Side-chain edits in a nanobody designed against a NifU family protein

The target, a NifU family protein from an Erysipelotrichaceae bacterium: MSDVVERIEYTINKIKPYIQRDGGNVEFVKFENGIVTVRMHGACIGCPNLNFTLTEGIEALLMDEVPEVKGVVLDNSQ

The starting binder, a 118-residue nanobody: QVQLVESGGGLVQPGGSLRLSCVDSRSSSHALFMNWYRQAPGKERELVAALIFDLLTRYADSVKGRFTISRDNAKNTVYLQMRDLKPEDTAVYYCNLVSLSFGDNGPWGQGTQVTVSS

The two are predicted to dock like this:
């Protein structure tokens, strides 16, 4: 439980500098039923490649490093 | 507008090696993804290798163990090192950079031709 969440957070923290360099930010929200929920902030909201970055970048890396992860979604709350 | 220049292609015998280069002449990108695609005659363009966040590499099954993608940040250059080349690797190779605000479906450059023939 906490071991999986710790590994997820570790991986997201590695990604964060790259997203920040491109003007955005990413935060871990929760992990439920194999699905990681993240929140994206900053200039990247509305960016044309947000969904591509989520799936082909963040999701791909998380699934590679944390086998328990089955997918990544955006937090629909503010 | 991103301007990418691919180079390093050529004619090589089976089993040979080539290193492709992709230079971003604008030095503009905070790119999150650096990709190599290839397109053989009569086939669709396919992803060959990707460098994601400088943390994860992905390869097409047909090139795993033979191709290596890498980046030299000081030169704004992405490389595709190809080893043990086979006739089925014959194609035009294209590079592509993706960021949050620009990238992947933009205009394709001329690419660099790789021909593997005895």
């Amino acid at each position: 439980m906490s071991d999986v969440v710790e590994r997820i957070e570790y991986t997201i923290n590695k990604i964060k500098p790259y997203i920040q360099r491109d003007g955005g930010n990413v935060e871990f929200v929760k992990f439920e039923n194999g699905i990681v929920t993240v929140r994206m902030h900053g200039a990247c909201i509305g960016c044309p490649n947000l969904n591509f970055t989520l799936t082909e970048g963040i999701e791909a890396l998380l699934m590679d490093e944390v086998p328990e992860v089955k997918g990544v979604v955006l937090d629909n709350s503010q | 507008q991103v301007q990418l220049v691919e180079s390093g292609g050529g004619l090589v015998q089976p089993g040979g090696s080539l290193r492709l280069s992709c230079v971003d002449s604008r030095s503009s990108s905070h790119a999150l993804f650096m990709n190599w695609y290839r397109q053989a005659p009569g086939k669709e363009r396919e992803l060959v290798a990707a460098l994601i966040f400088d943390l994860l590499t992905r390869y097409a099954d047909s090139v795993k163990g033979r191709f290596t993608i890498s980046r030299d940040n000081a030169k704004n250059t992405v490389y595709l090192q190809m080893r043990d080349l086979k006739p089925e690797d014959t194609a035009v190779y294209y590079c592509n950079l993706v960021s949050l605000s620009f990238g992947d479906n933009g205009p394709w450059g001329q690419g660099t031709q790789v021909t593997v023939s005895s």

The site is mostly helical. It includes the target's Lys14 to Asp22 stretch, its Pro48 to Asp64 stretch, and loop residues such as Ala43 and Cys47. All three of the nanobody's binding loops, CDR1, CDR2 and CDR3, reach it. Numbering runs sequentially along each chain and follows no antibody scheme.

All structures and binding effects here are computed, not measured. Each variant edits the running best, which at first is the starting binder.

Is the interaction with the target likely to be reinforced by asparagine in place of Phe33? No, it is likely undermined. In CDR1, the phenylalanine ring lies against the target's Phe52, Thr53, Glu56 and Gly57. Asparagine keeps the Phe52 contact and hydrogen-bonds to the backbone of Glu56, but that bond apparently does not repay the lost nonpolar surface.

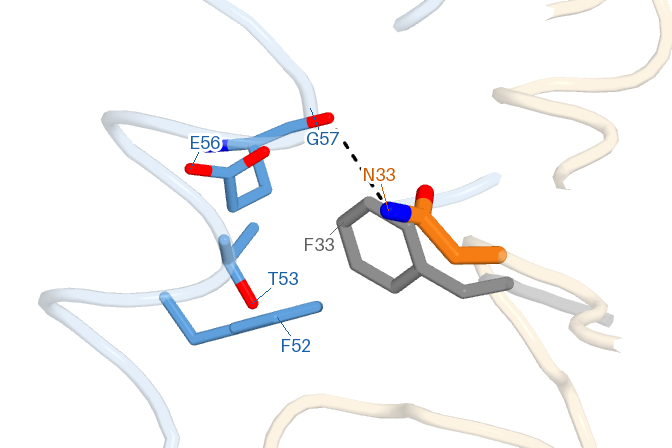
Asparagine (orange) in place of Phe33 (gray), with the target's Phe52, Thr53, Glu56 and Gly57 in blue. Here and below, any dashes link polar atoms that lie close in one sampled model; the description keeps to bonds found in a majority of the models.

Does glycine in place of Leu55 strengthen predicted binding? No, it stays about the same. This CDR2 leucine touches the target's Lys14 and Leu61, whereas glycine makes no lasting contact. The binder shifts, losing some contacts and gaining others, such as its Leu32 against the target's Asp22, which may offset the missing side chain.

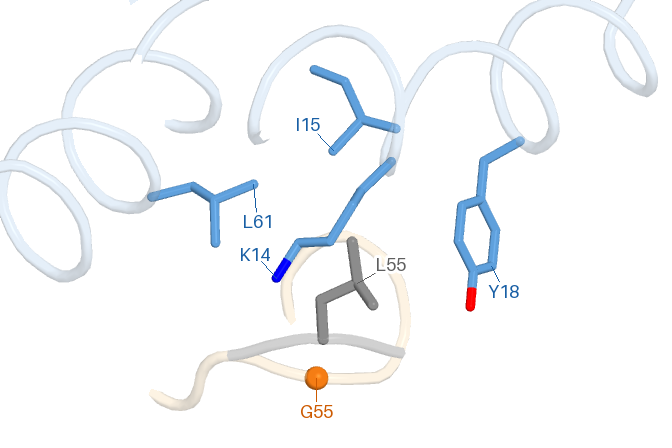
Glycine in place of Leu55, with the target's Lys14, Ile15, Tyr18 and Leu61.

Is modelled binding gained or reduced with asparagine in place of Ser99? Neither; it is essentially unchanged. This CDR3 position hydrogen-bonds to the target's Asn49 through its backbone, which asparagine does too. An added contact with the target's Asp22 brings no evident benefit.

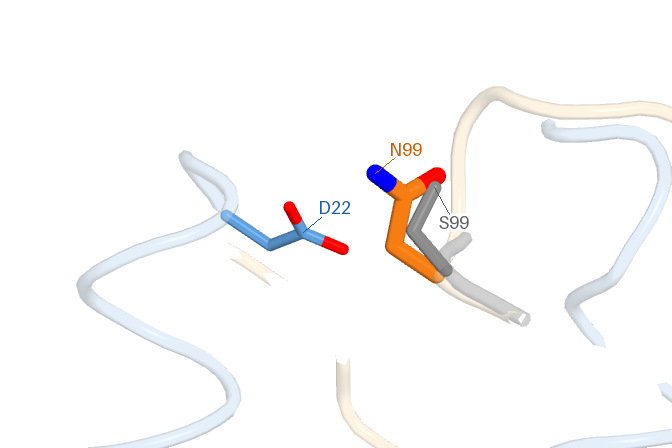
Asparagine in place of Ser99, with the target's Asp22.

Is the variant with tyrosine in place of Phe53 and tryptophan in place of Phe102 worth pursuing? Not for predicted binding, which holds level. In CDR2, tyrosine keeps the ring against the target's Ile15, Gly57 and Ile58, trades Tyr18 for Ile19, and hydrogen-bonds to the backbone of Leu54. In CDR3, position 102 loses its backbone bond to the target's Asn49. The binder also shifts, and the gains and losses may cancel.

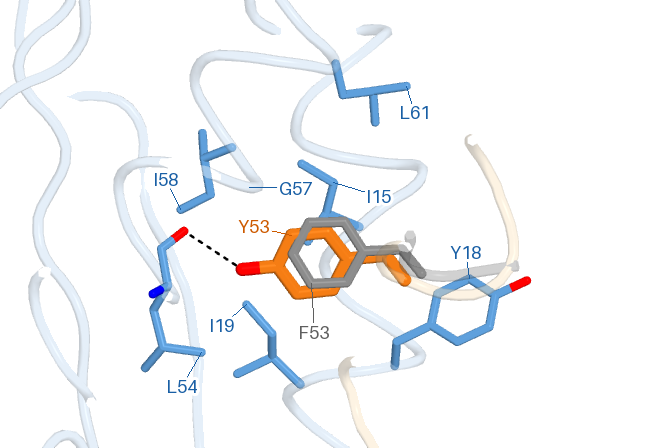
Tyrosine in place of Phe53, with the target's Ile15, Tyr18, Ile19, Leu54, Gly57 and Ile58.

Is the interaction likely to be reinforced by glycine in place of Val98? No, it is likely undermined. Valine rests against the target's Phe52, and glycine has no side chain to do so. The lost hydrophobic contact is a plausible cause, perhaps along with a floppier CDR3.

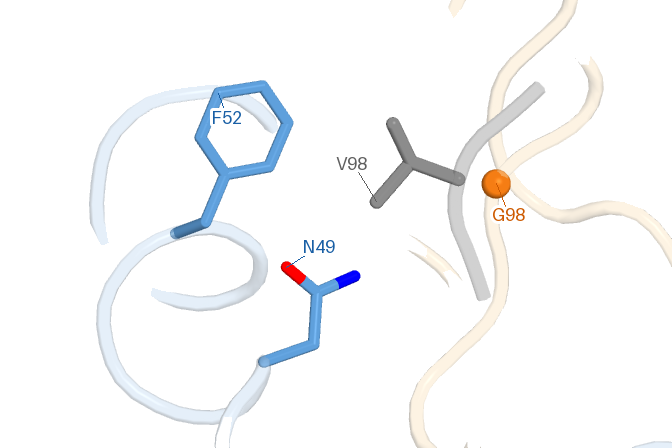
Glycine in place of Val98, with the target's Asn49 and Phe52.

Does alanine in place of Ser99 strengthen computed binding? No, it stays about the same. The backbone bond to the target's Asn49 survives, and the binder's Ser101 gains a hydrogen bond to the target's Asp22. Since asparagine is also tolerated, the hydroxyl of Ser99 appears dispensable in this design.

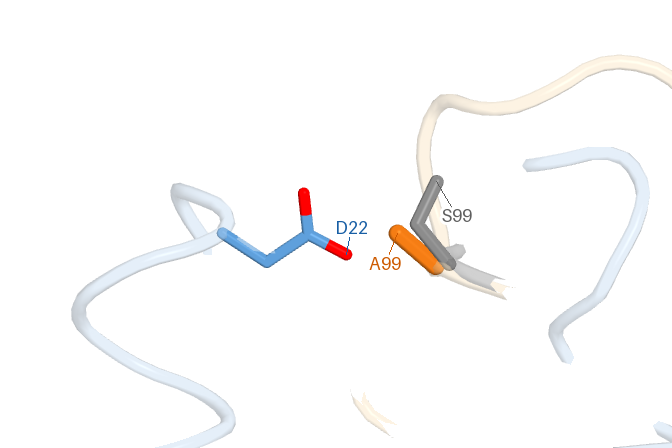
Alanine in place of Ser99, with the target's Asp22.

Is predicted binding gained or reduced with phenylalanine in place of Leu100? Neither; it hardly moves. This CDR3 leucine sits against the target's Asp22, Cys44, Cys47 and Thr53, with its backbone bonded to Asp22. Phenylalanine keeps all of that and also reaches Ile19 and Met40, so touching more of the target does not by itself improve a design.

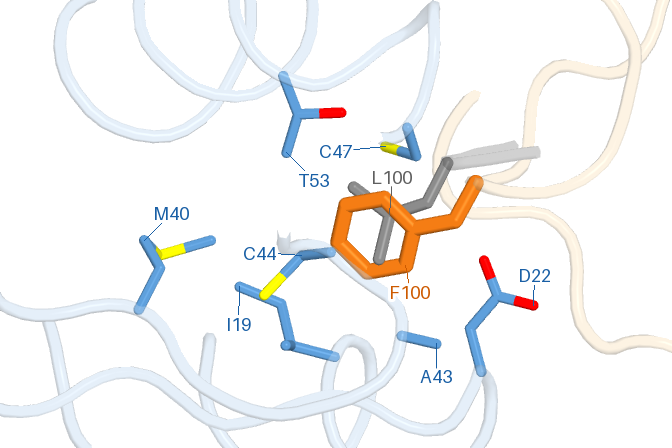
Phenylalanine in place of Leu100, with the target's Ile19, Asp22, Met40, Cys44, Cys47 and Thr53.

Is the variant with isoleucine in place of Leu100 and leucine in place of Asp104 worth pursuing? Not for binding, which is predicted to be much the same. Isoleucine exchanges the target's Thr53 for Leu50, and its backbone bonds to Asn49 instead of Asp22. The binder's Asp104 only grazes the target's Asn49, while leucine settles against both Asn49 and Phe52. These CDR3 rearrangements give no net advantage.

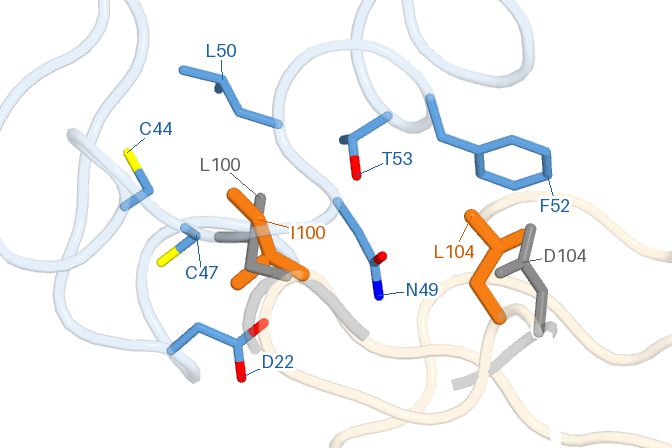
Isoleucine in place of Leu100 and leucine in place of Asp104, with the target's Asp22, Asn49, Leu50 and Phe52.

Is the interaction likely to be reinforced by leucine in place of Phe102? No, it is likely left as is. Either residue bonds to the target's Asn49 through its backbone, which suggests that the aromatic ring adds little here.

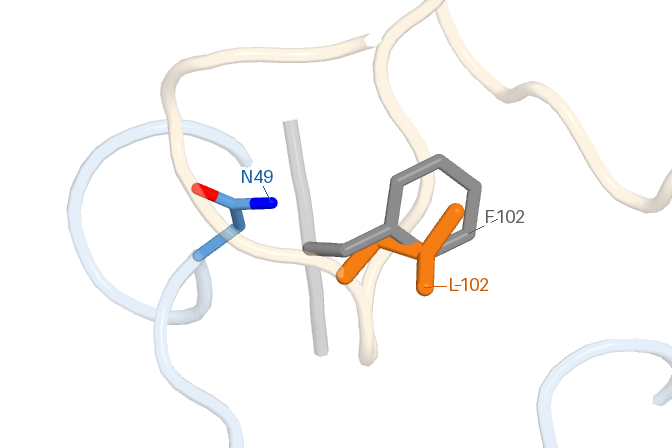
Leucine in place of Phe102, with the target's Asn49.

Does proline in place of Leu55, together with leucine in place of Phe102, strengthen predicted binding? No, it gets far weaker. The binder can no longer be placed reliably, so its new contacts are unknown. Leucine at 102 is harmless alone, which points to the proline. Because glycine at 55 gives up the target's Lys14 and Leu61 without penalty, the likelier trouble is that proline's ring restricts the CDR2 backbone.

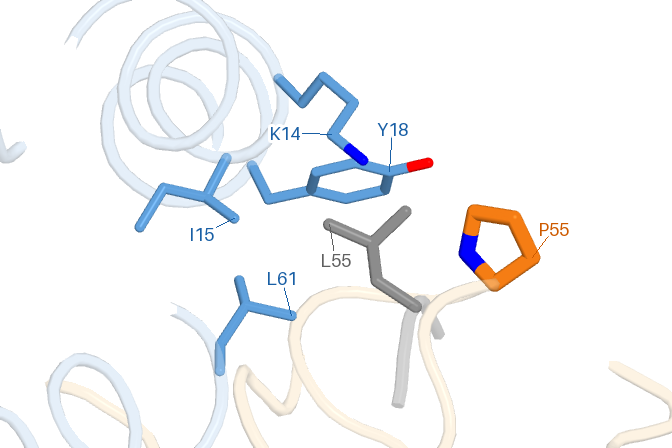
Proline in place of Leu55, with the target's Lys14, Ile15, Tyr18 and Leu61.

Is modelled binding gained or reduced with tyrosine in place of Arg58? It is gained, and this variant becomes the running best. The CDR2 arginine only brushes the target's Ala60, and tyrosine holds no steady contact, so any benefit seems indirect. The binder shifts: its Leu32, Phe33 and Val98 pick up the target's Asp22, Leu54 and Thr53, respectively. Meanwhile its Phe33 leaves the target's Phe52 and Glu56, and its Phe53 leaves Gly57.

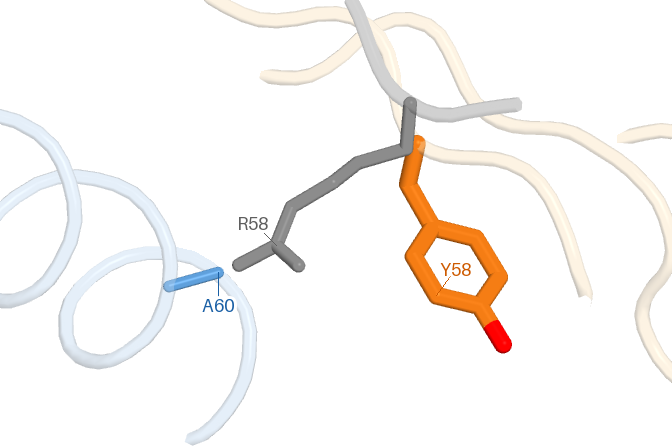
Tyrosine in place of Arg58, with the target's Ala60.

Is the variant with tryptophan in place of Leu100 worth pursuing? No, it is predicted to bind worse. In the running best, leucine contacts just the target's Asp22. Tryptophan keeps that contact and its backbone bond while reaching Ile19, Gly24, Gly42, Cys44, Leu50 and Leu54 on the target. Phenylalanine is tolerated in the earlier pose, so the larger double ring may crowd this space, though the contacts alone do not explain the loss.

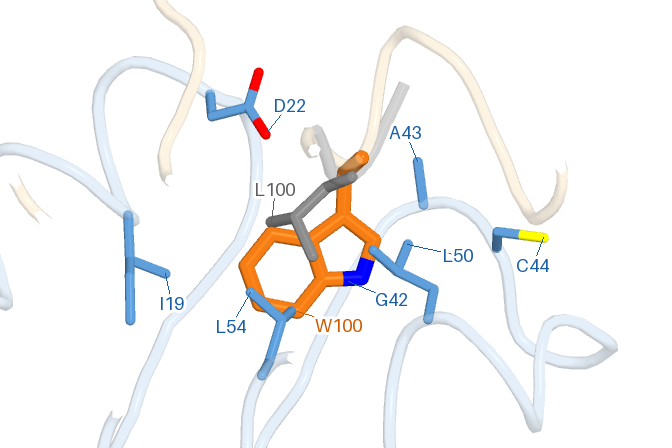
Tryptophan in place of Leu100, with the target's Ile19, Asp22, Gly42, Cys44, Leu50 and Leu54.

Is the interaction likely to be reinforced by lysine in place of Met34? Yes, it is likely reinforced, and Lys34 joins Tyr58 in the running best. Neither side chain at this CDR1 position stays in touch with the target, and the binder's Phe53 loses its backbone bond to the target's Tyr18. The contacts leave the gain unexplained; an effect on loop shape or overall charge is possible.

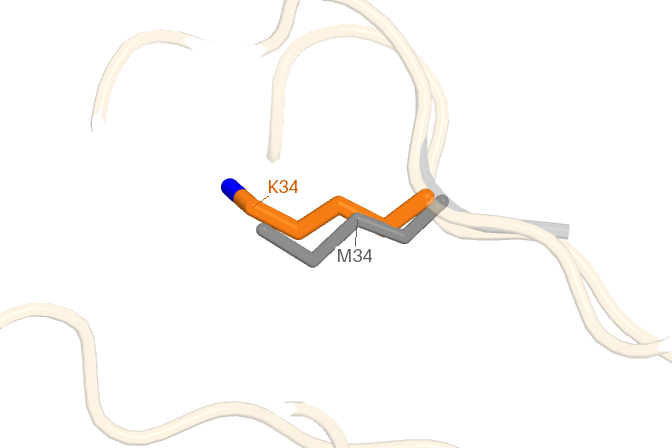
Lysine in place of Met34, with no target residue near enough to draw.

Does isoleucine in place of Val98 strengthen computed binding? No, it gets weaker. Valine now rests on the target's Thr53, while isoleucine, despite its extra carbon, only skims Leu50 and Thr53. With glycine also unfavorable, the position seems to need a close match in size.

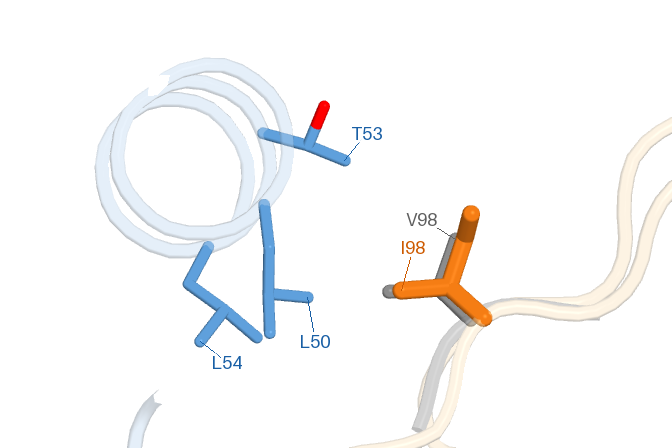
Isoleucine in place of Val98, with the target's Leu50, Thr53 and Leu54.

Is predicted binding gained or reduced with leucine in place of Ile52? Neither; it is about unchanged. Both isomers lie against the target's Gly57, where the lack of a side chain lets CDR2 approach the helix closely. Changes elsewhere, including a hydrogen bond from the binder's His30 to the backbone of the target's Arg21, make no net difference.

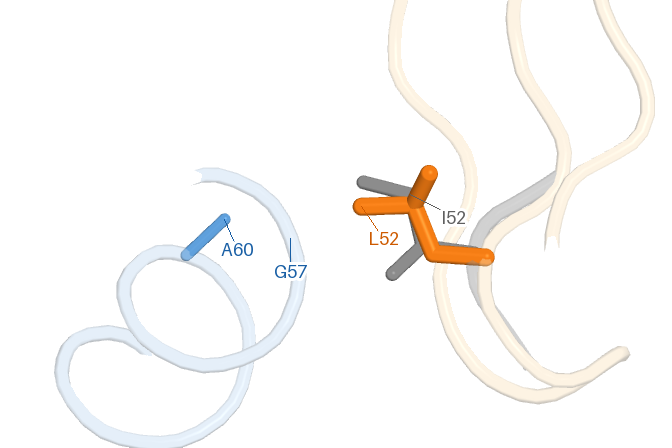
Leucine in place of Ile52, with the target's Gly57 and Ala60.

Is the variant with proline in place of Phe53 worth pursuing? No, it is expected to bind far worse. Phenylalanine covers a hydrophobic patch formed by the target's Ile15, Tyr18, Ile19 and Ile58, and with proline no dependable binding arrangement emerges. Unlike tyrosine, proline both removes the aromatic ring and constrains the backbone, and either could be responsible.

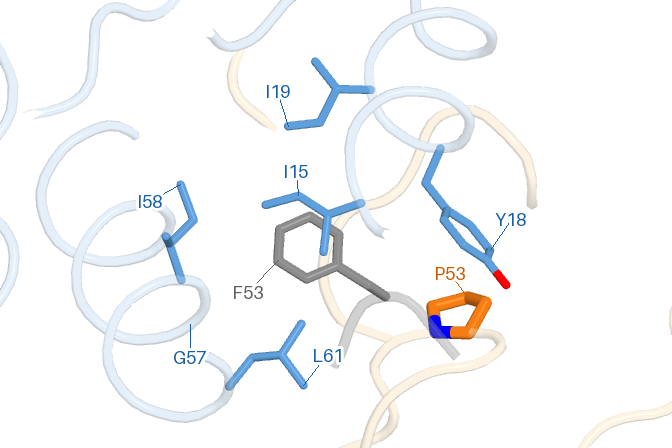
Proline in place of Phe53, laid onto the earlier design's pose, with the target's Ile15, Tyr18, Ile19 and Ile58.

Is the interaction likely to be reinforced by aspartate in place of Leu32 and valine in place of Leu100? No, it is likely undermined severely, and the binder's placement becomes uncertain. Beforehand, Leu32 touches the target's Tyr18, Ile19 and Asp22, and Leu100 touches the target's Asp22 and Ala43. Aspartate would bring a negative charge beside nonpolar surface and another acid, a plausible cause, but neither edit is tried alone.

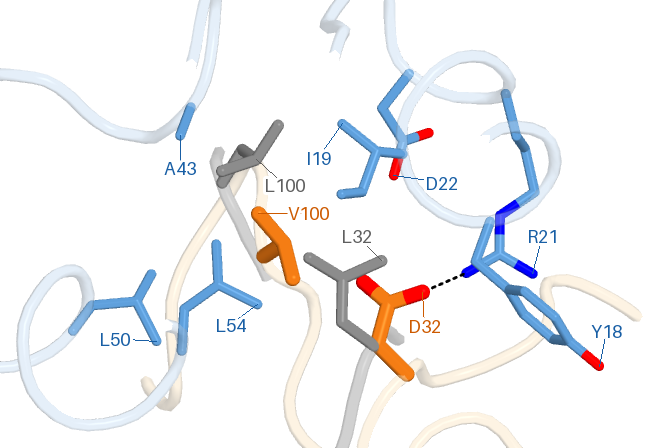
Aspartate in place of Leu32 and valine in place of Leu100, with the target's Tyr18, Ile19, Asp22 and Ala43.

Does threonine in place of Ile52, together with tyrosine in place of Leu55, strengthen modelled binding? No, it gets much weaker. The smaller, more polar threonine scarcely reaches the target's Gly57. Tyrosine keeps the target's Leu61 and hydrogen-bonds to Glu65, but gives up Lys14 and Tyr18. Poorer nonpolar packing across CDR2 may outweigh the new bond, although the blame cannot be divided between the edits.

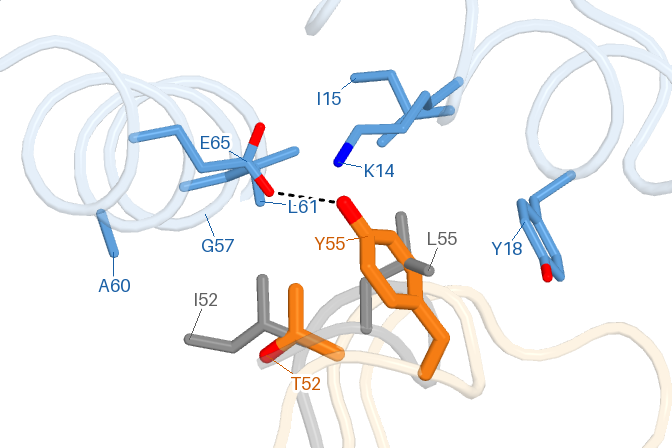
Threonine in place of Ile52 and tyrosine in place of Leu55, with the target's Lys14, Tyr18, Gly57, Leu61 and Glu65.

Is predicted binding gained or reduced with isoleucine in place of Phe33 and arginine in place of Tyr58? It is gained, and both edits enter the running best. Isoleucine keeps the target's Gly57 and trades Thr53 and Leu54 for Phe52 and Glu56, while the restored arginine just brushes Ala60. The binder's Phe53 regains the target's Gly57, and its Val98 moves from the target's Thr53 to Asn49 and Phe52. A compact hydrophobic residue at 33 may fit this helix better, but no variant isolates that edit.

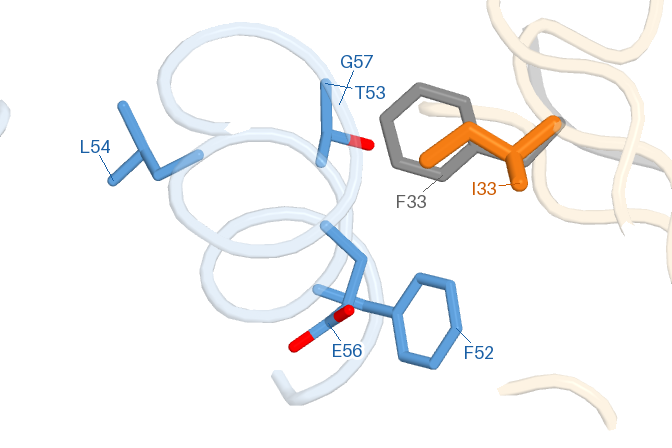
Isoleucine in place of Phe33, with the target's Phe52, Thr53, Leu54, Glu56 and Gly57.

That variant is the best overall, with a confidently modelled interface and far better predicted binding than the starting binder. With Arg58 restored, it differs from the start only by isoleucine in place of Phe33 and lysine in place of Met34.

Its sequence: QVQLVESGGGLVQPGGSLRLSCVDSRSSSHALIKNWYRQAPGKERELVAALIFDLLTRYADSVKGRFTISRDNAKNTVYLQMRDLKPEDTAVYYCNLVSLSFGDNGPWGQGTQVTVSS

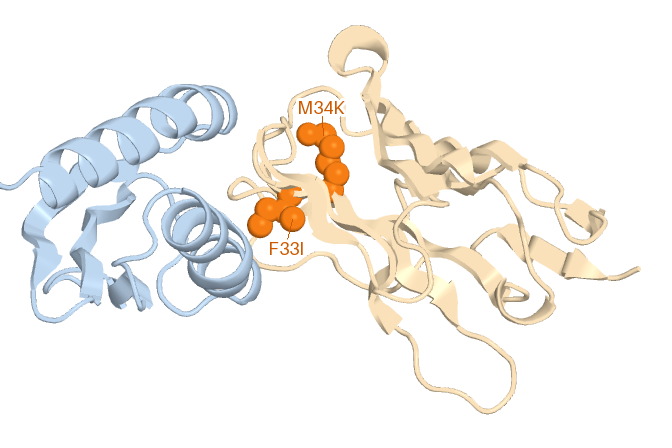
The whole final complex, with the target pale blue, the binder pale orange, and the binder's changed side chains, Ile33 and Lys34, as orange spheres.

Against this target, the predictions favor well-fitted nonpolar side chains along the helices. In CDR1, that means leucine at 32 against the target's Tyr18 and Ile19, and a hydrophobic residue at 33, isoleucine in the best design, against the target's Phe52, Glu56 and Gly57. Lysine at 34 is favored without any steady contact. In CDR2, they favor an aromatic ring at 53 over the target's Ile15, Ile19 and Ile58, and isoleucine or leucine at 52 over the target's Gly57. The binder's Leu55 and Leu56 cover the target's Leu61, though the side chain at 55 can be spared in the starting design.

In CDR3, the predictions favor valine at 98 over both glycine and isoleucine. The loop holds the target's Asp22 and Asn49 largely through backbone hydrogen bonds, which may explain why positions 99, 100 and 102 accept several side chains. The predictions argue against proline at 53 or 55, asparagine at 33 and tryptophan at 100, and against pairing aspartate at 32 with valine at 100, or threonine at 52 with tyrosine at 55. On this surface they seem to reward fit and preserved loop shape more than added bulk or an extra hydrogen bond.